# A nanobody against a mixed aromatic and charged surface

The site on this DNA-binding protein from Pseudomonadota posed a problem of mixed chemistry: aromatic side chains lay among acidic and basic ones, so a binder had to cover nonpolar surface while accommodating the charges beside it. All structures and outcomes described here were computed, not measured.

Target sequence: MKKTLIRAASVVAASVGWTGANAHHALSANYIEEVGEVEGVVVEVFWANPHVHYYVEVTGADGSTRIWDLESSNLNGMASAGWSRDTIQVGDRIRVSGRMGREGRPRLALDRESLEIIE

Starting nanobody: QVQLVESGGGLVQAGGSLRLSCAASGFTGTIDKAWWYRQAPGKEREWVAAIKWSSGSTWYADSVKGRFTISRDNAKNTVYLQMNSLKPEDTAVYYCNVAIYDTGNRLGLYWGQGTQVTVSA

Backbone model:
Amino acid sequence: MKKTLIRAASVVAASVGWTGANAHHALSANYIEEVGEVEGVVVEVFWANPHVHYYVEVTGADGSTRIWDLESSNLNGMASAGWSRDTIQVGDRIRVSGRMGREGRPRLALDRESLEIIE
Amino acid sequence: QVQLVESGGGLVQAGGSLRLSCAASGFTGTIDKAWWYRQAPGKEREWVAAIKWSSGSTWYADSVKGRFTISRDNAKNTVYLQMNSLKPEDTAVYYCNVAIYDTGNRLGLYWGQGTQVTVSA
Repeated sequence: MKKTLIRAASVVAASVGWTGANAHHALSANYIEEVGEVEGVVVEVFWANPHVHYYVEVTGADGSTRIWDLESSNLNGMASAGWSRDTIQVGDRIRVSGRMGREGRPRLALDRESLEIIE
Repeated sequence: QVQLVESGGGLVQAGGSLRLSCAASGFTGTIDKAWWYRQAPGKEREWVAAIKWSSGSTWYADSVKGRFTISRDNAKNTVYLQMNSLKPEDTAVYYCNVAIYDTGNRLGLYWGQGTQVTVSA
């Protein structure tokens, strides 16, 4: 197992104050104002334009699983925020927040400042 | 069980054209997004193009912009990649990737097995 424990810490260094969360989460056709939290294991990372996606498997209390689509910005926006392809890797357990998807769809407009890599 | 079948690959001379297809079957619900990726020998897999199924909006990697066109056929649950003005550096295995919401709003991610494209000088 590789030691990548500092990847999120370098990105989270920009998480000064809670007022920055609003700058990254404009309401869109796919998201509502309500903020939710997702915790699970990253199963895919799609590092590409027009939006980077992280797909996270969340296990419920009953043992069932669901995949959540965590949408972030384009590649230039990721680099500007100090995120790289290695910031979050498949197999990482993460906790994040963001604006929830419409119609109960398991998607989330990722708030990069909320990222916690667990373990 | 969801199946993705890519076709349309082959050998073509530089400057030529190919049209790739990726037909999705074995699911209920709707396709949300589709992507084409490619992987050349000894290189990491790279994104090529994407389409949002509902709107038909498309996005492209800079290396293919103006030469490749992604499209879809809703009735056939098929995504296409029209590749024009092909170059030897386009030689790769091309993969489709599809995100599907089932009728219970569960999200699944599916990859095809790939189709070889070889562009000779």

Numbering runs sequentially along each chain. Each variant was built on the current lead, initially the starting nanobody.

## The CDR1 aspartate and the CDR3 face

In p.Asp32Asn + p.Leu109Thr, CDR1 lost an aspartate salt-bridged to target Arg107, and CDR3 a leucine resting on target Glu44, Phe46 and Tyr55. The pair was predicted to weaken binding greatly. No reliable pose emerged, and either lost charge or lost nonpolar surface could have been responsible.

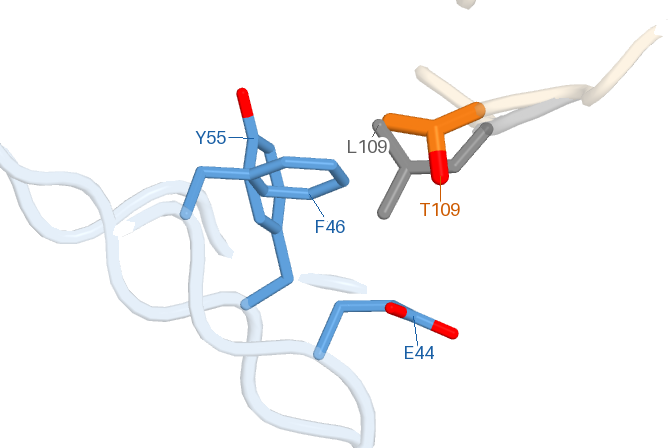
The p.Leu109Thr mutation on the earlier pose, with the old side chain gray, the new one orange, and target Glu44, Phe46 and Tyr55 blue. The close-ups each come from a single predicted structure, whose polar contacts are dashed; the text counts only contacts that most of the models share.

The variant p.Leu107Phe + p.Leu109Val changed the same leucine and another that lay against target Tyr55, Ile67 and Asp69. It sharply decreased the computed affinity. The complex could not be modelled with confidence, so contacts offered no explanation.

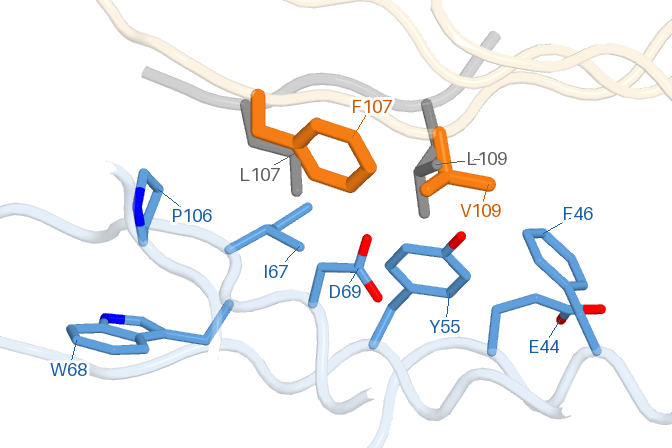
The p.Leu107Phe + p.Leu109Val pair beside target Phe46, Tyr55 and Ile67.

In p.Tyr101Phe + p.Leu109Val, shortening Leu109 accompanied the replacement of a CDR3 tyrosine that touched target Arg105, Pro106 and Arg107, hydrogen-bonding to the last. Relative to the current lead, this variant was expected to bind far better, and it became the lead. Phe101 kept the packing without the hydrogen bond, and Val109 still met target Phe46 and Tyr55. Binder Trp35 gained contact with target Phe46, and binder Trp111 a hydrogen bond to target Glu44. The surfaces may have settled closer together, although neither mutation could be credited alone.

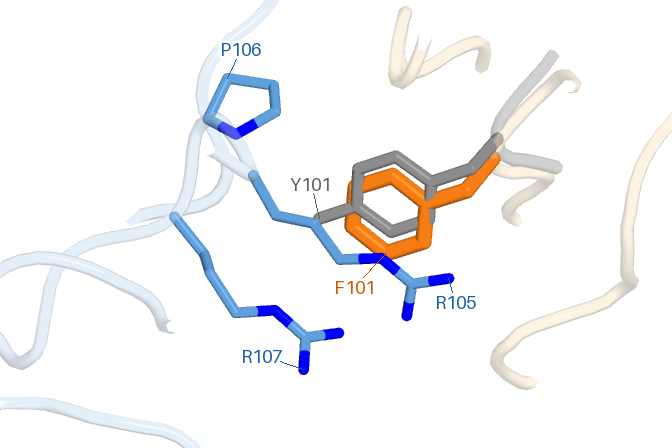
The p.Tyr101Phe mutation beside target Arg105, Pro106 and Arg107.

Alone, p.Asp32His removed the carboxylate that paired with target Arg107 while lying near target Asp69. It weakened predicted binding severely and left no dependable pose. The attraction to arginine apparently outweighed any repulsion between the acids, though histidine's bulk may also have mattered.

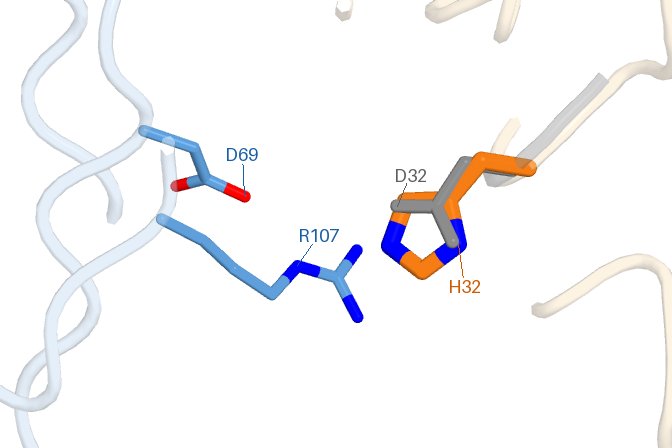
The p.Asp32His mutation on the earlier pose, with target Asp69 and Arg107.

The mutation p.Leu107Phe enlarged the CDR3 residue covering target Tyr55, Ile67 and Asp69. It scarcely altered the modelled affinity and was not retained. The ring additionally reached target Pro106 and Arg107, but binder Phe101 lost contact with that arginine and several hydrogen bonds were exchanged, suggesting that gains and losses cancelled.

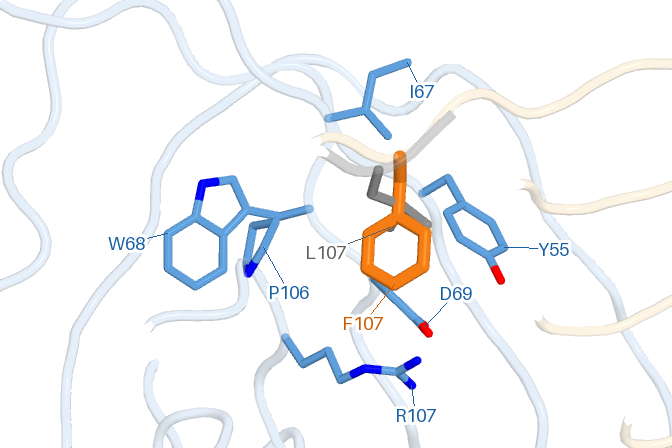
The p.Leu107Phe mutation among target Tyr55, Ile67, Asp69, Pro106 and Arg107.

## The aromatic patch and its polar rim

Both residues replaced in p.Trp35Tyr + p.Val109Trp, one in CDR1 and one in CDR3, sat against target Phe46 and Tyr55. The variant was predicted to bind far worse than the current lead, and its placement was uncertain. Tryptophan may have crowded the valine's space, or tyrosine may have covered the patch less fully.

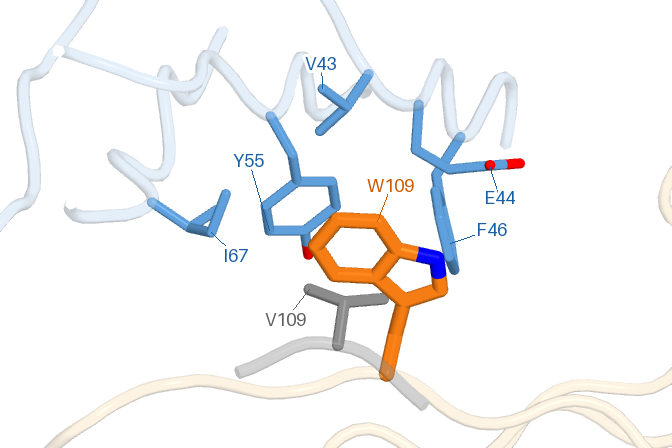
The p.Val109Trp mutation near target Glu44, Phe46 and Tyr55.

The pair p.Asp32His + p.Asn105Tyr replaced the salt-bridging aspartate and a CDR3 asparagine that touched target Arg105 and formed backbone-mediated hydrogen bonds with target Arg66 and Glu103. Computed binding weakened greatly, with no credible pose. Since histidine alone had done similar damage, little could be inferred about the tyrosine.

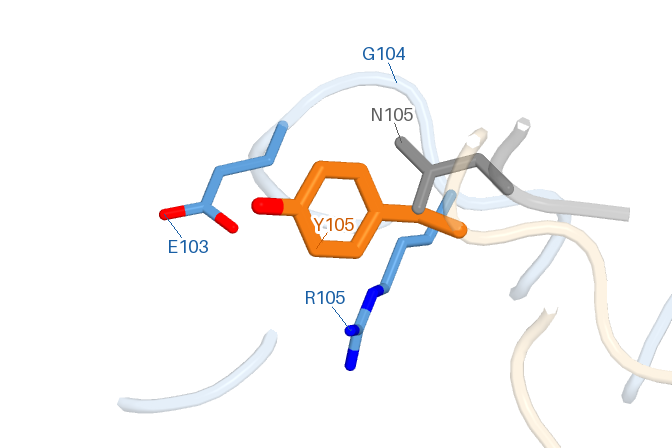
The p.Asn105Tyr mutation on the earlier pose, beside target Glu103, Gly104 and Arg105.

In p.Trp59Leu + p.Ala99Leu, leucines replaced a CDR2 tryptophan lying on target Asn49 and Pro50 and a CDR3 alanine that grazed target Tyr55. The change markedly decreased predicted affinity. The binder shifted, with Leu59 meeting target Trp47 and Ala48, Leu99 pressing on target Tyr55, and binder Asp32 losing its salt bridge. Losing the broad ring, adding bulk at position 99, or both probably displaced it.

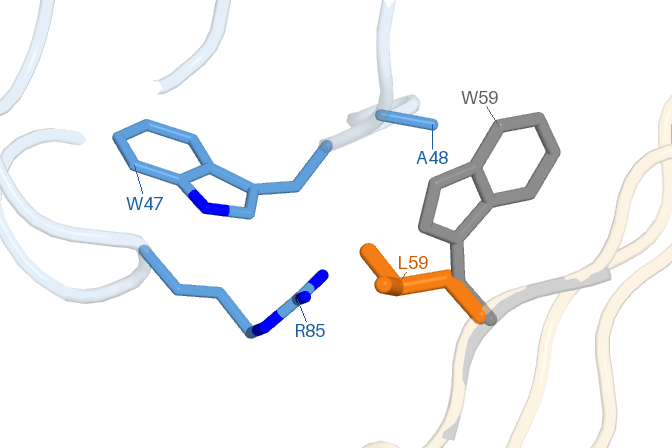
The p.Trp59Leu mutation, with the old binder laid onto the new pose, near target Trp47, Ala48 and Arg85.

The mutation p.Arg106Glu reversed a CDR3 charge beside target Arg66, where the old residue had hydrogen-bonded to the backbone of target Thr65. It was expected to bind about as well as the current lead, which was kept. Glutamate formed a salt bridge with target Arg66, perhaps offset by the loss of backbone hydrogen bonds and of binder Asn97's contact with target Phe46.

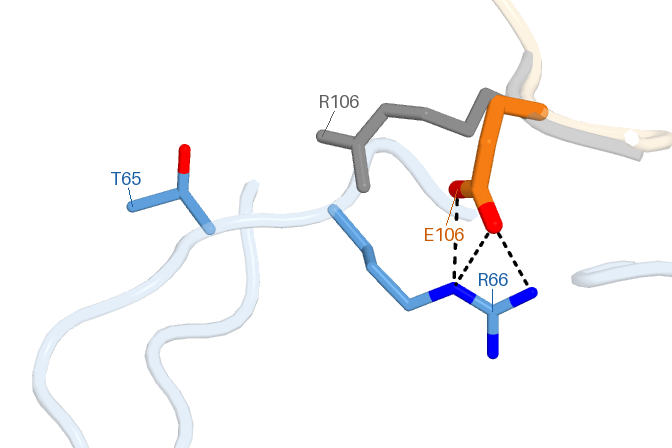
The p.Arg106Glu mutation beside target Thr65 and Arg66.

With p.Asp32Leu + p.Trp35Ile, aliphatic residues replaced the partner of target Arg107 and the ring covering target Phe46 and Tyr55. Modelled binding became much weaker, and no pose could be trusted. Either the missing ion pair or the reduced aromatic surface could have accounted for this.

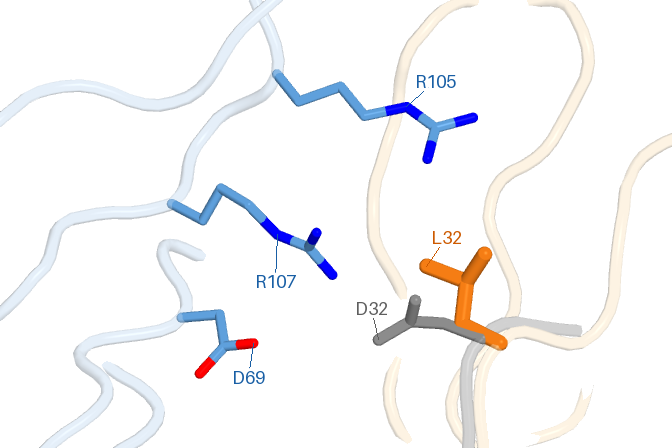
The p.Asp32Leu mutation on the earlier pose, with target Asp69, Arg105 and Arg107.

## The His53 region of the target and the CDR3 contacts

The variant p.Lys33Arg + p.Val109Ile changed a CDR1 lysine that touched target His53 near the like-charged Arg107, together with the valine on target Phe46 and Tyr55. It decreased the computed affinity. Arg33 hydrogen-bonded to target Tyr55 instead of contacting the histidine, while Ile109 kept the valine's partners. Lost histidine packing was one plausible cause, and extra bulk at position 109 another.

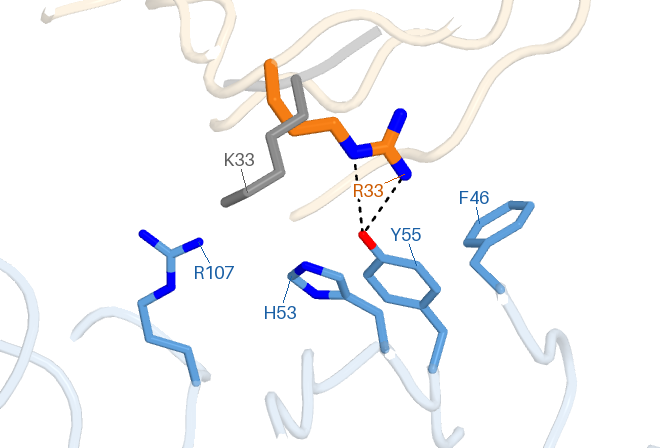
The p.Lys33Arg mutation among target Phe46, His53, Tyr55 and Arg107.

In p.Lys33Ile + p.Phe101Tyr, that lysine became nonpolar, and the ring against target Arg105, Pro106 and Arg107 regained its hydroxyl. The variant was predicted to bind better than the current lead and replaced it. Ile33 stayed on target His53, now joined by binder Trp35, while Tyr101 touched target Arg105 and Pro106. Binder Tyr37 also gained a hydrogen bond to the backbone of target Trp47. Keeping the packing without lysine's charge may have helped, but the mutations were not separated.

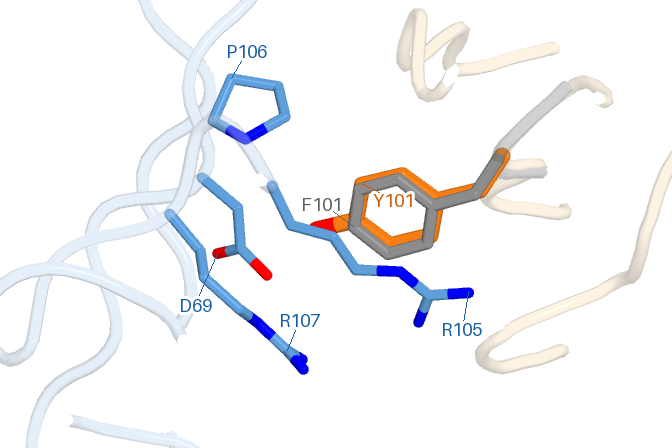
The p.Phe101Tyr mutation near target Asp69, Arg105, Pro106 and Arg107.

The pair p.Tyr101Met + p.Val109Ala removed the ring on target Arg105 and Pro106 and trimmed the side chain on target Phe46 and Tyr55. It greatly weakened predicted binding. No convincing complex resulted, possibly because two packing sites were depleted together.

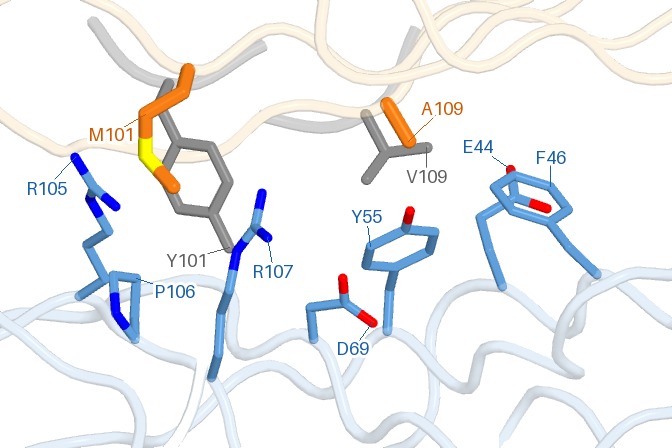
The p.Tyr101Met + p.Val109Ala pair with target Phe46, Tyr55, Arg105 and Pro106.

The mutation p.Arg106Asp put a short acid in place of the arginine that bonded to the backbone of target Thr65, near target Arg66. Modelled affinity fell steeply. A salt bridge to target Arg66 formed, but binder Tyr37 lost its hydrogen bond and binder Trp47 its contact with target Leu75. The local contacts did not explain why aspartate fared worse than glutamate had in an earlier lead.

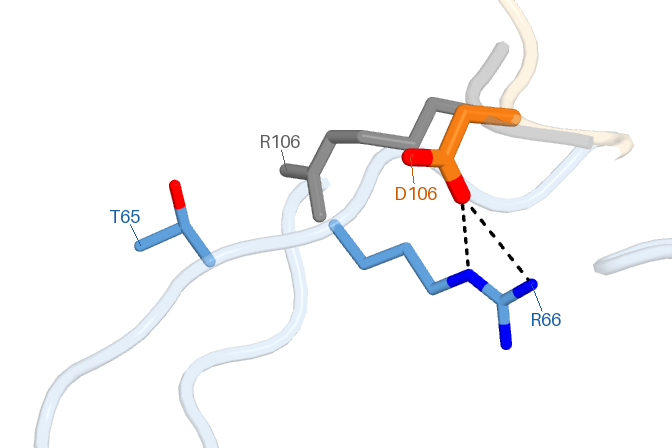
The p.Arg106Asp mutation beside target Thr65 and Arg66.

In p.Arg106Gln + p.Leu107Phe, the same arginine changed along with the leucine spanning target Tyr55, Ile67, Trp68 and Asp69. The variant was expected to bind far worse than the current lead and had no reliable pose. Phe107 had now fared badly twice alongside binder Tyr101 but neutrally alongside Phe101, hinting that these rings competed for space, although glutamine could also have contributed.

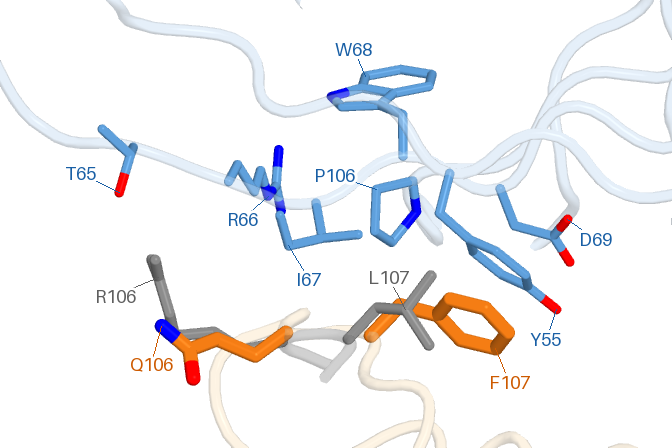
The p.Arg106Gln + p.Leu107Phe pair near target Tyr55, Thr65, Arg66 and Ile67.

The variant p.Ile33Gln + p.Asn105Tyr replaced the isoleucine on target His53 and the asparagine hydrogen-bonded to target Arg66 and Glu103. It severely weakened computed binding. Gln33 only brushed the histidine, which also lost contact with binder Trp35, and Tyr105 merely skimmed target Arg66, Glu103 and Pro106. Both looser packing and lost hydrogen bonds may have mattered.

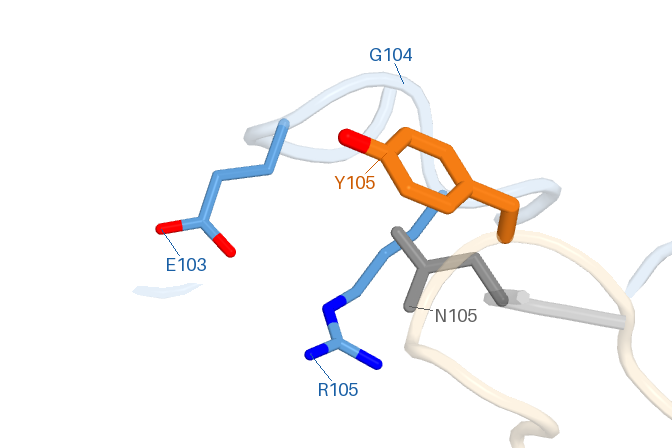
The p.Asn105Tyr mutation beside target Glu103, Gly104 and Arg105.

With p.Arg106Val + p.Leu107Asn, the arginine beside target Thr65 and Arg66 became nonpolar, and the leucine over target Tyr55, Ile67, Trp68 and Asp69 became polar. Predicted affinity dropped sharply, leaving the pose unresolved. An amide probably suited this largely hydrophobic patch poorly, though valine's share was unknown.

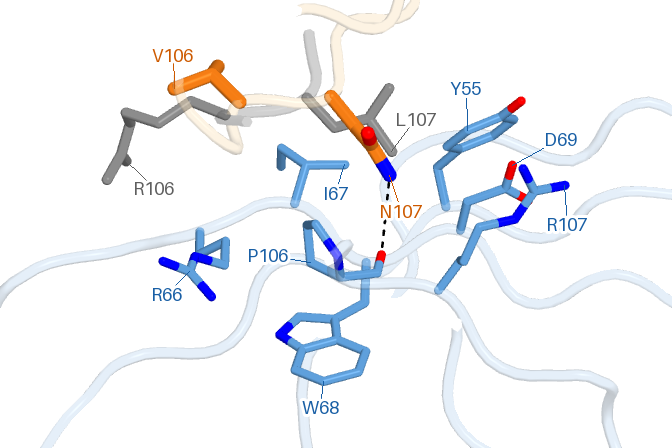
The p.Arg106Val + p.Leu107Asn pair near target Tyr55, Arg66, Ile67 and Trp68.

The mutation p.Ile33Trp enlarged the CDR1 residue resting on target His53. Relative to the current lead, it was predicted to bind better and was adopted. The indole kept that contact and extended to target Pro50 and His51, suggesting that a broad ring covered loop surface beyond isoleucine's reach.

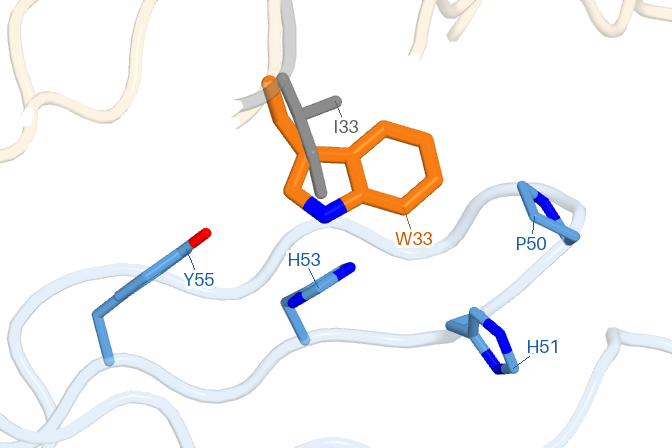
The p.Ile33Trp mutation among target Pro50, His51, His53 and Tyr55.

## The interface as a whole

The best design overall differed from the start by p.Lys33Trp + p.Leu109Val. It was predicted to bind far better than the start, with a confidently modelled interface.

Final sequence: QVQLVESGGGLVQAGGSLRLSCAASGFTGTIDWAWWYRQAPGKEREWVAAIKWSSGSTWYADSVKGRFTISRDNAKNTVYLQMNSLKPEDTAVYYCNVAIYDTGNRLGVYWGQGTQVTVSA

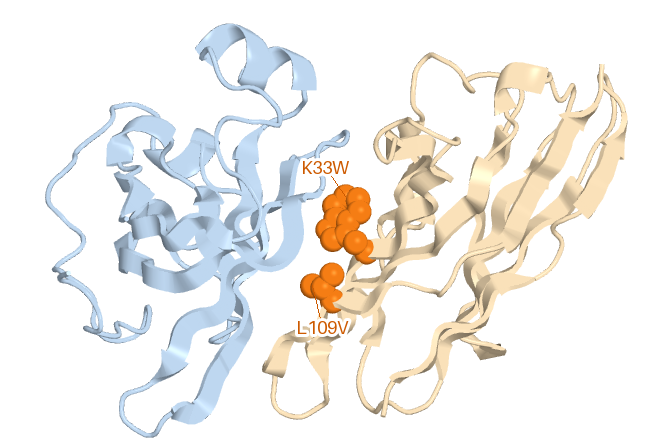
The final complex, with the target pale blue, the binder pale orange, and p.Lys33Trp + p.Leu109Val as orange spheres.

The predictions favored closely fitted nonpolar coverage of target Phe46, His53 and Tyr55. On the binder, this meant a broad aromatic at position 33, tryptophan at 35, a compact valine at 109 and leucine at 107, supported by framework Tyr37 and Trp111. Every lead also kept an aromatic ring at 101 against target Arg105 and Pro106, tryptophan at 59 against target Pro50, a small residue at 99 and a hydrogen-bonding asparagine at 105. Several of these preferences rested only on paired mutations.

The predictions disfavored every tested replacement of binder Asp32, even though its salt bridge was absent from the final model. They also went against variants with a polar, very small or very large residue at 109, an amide at 33 or 107, or Phe107 alongside Tyr101. An acid at 106 brought no predicted gain despite pairing with target Arg66, so a new salt bridge was not in itself a sign of a better design.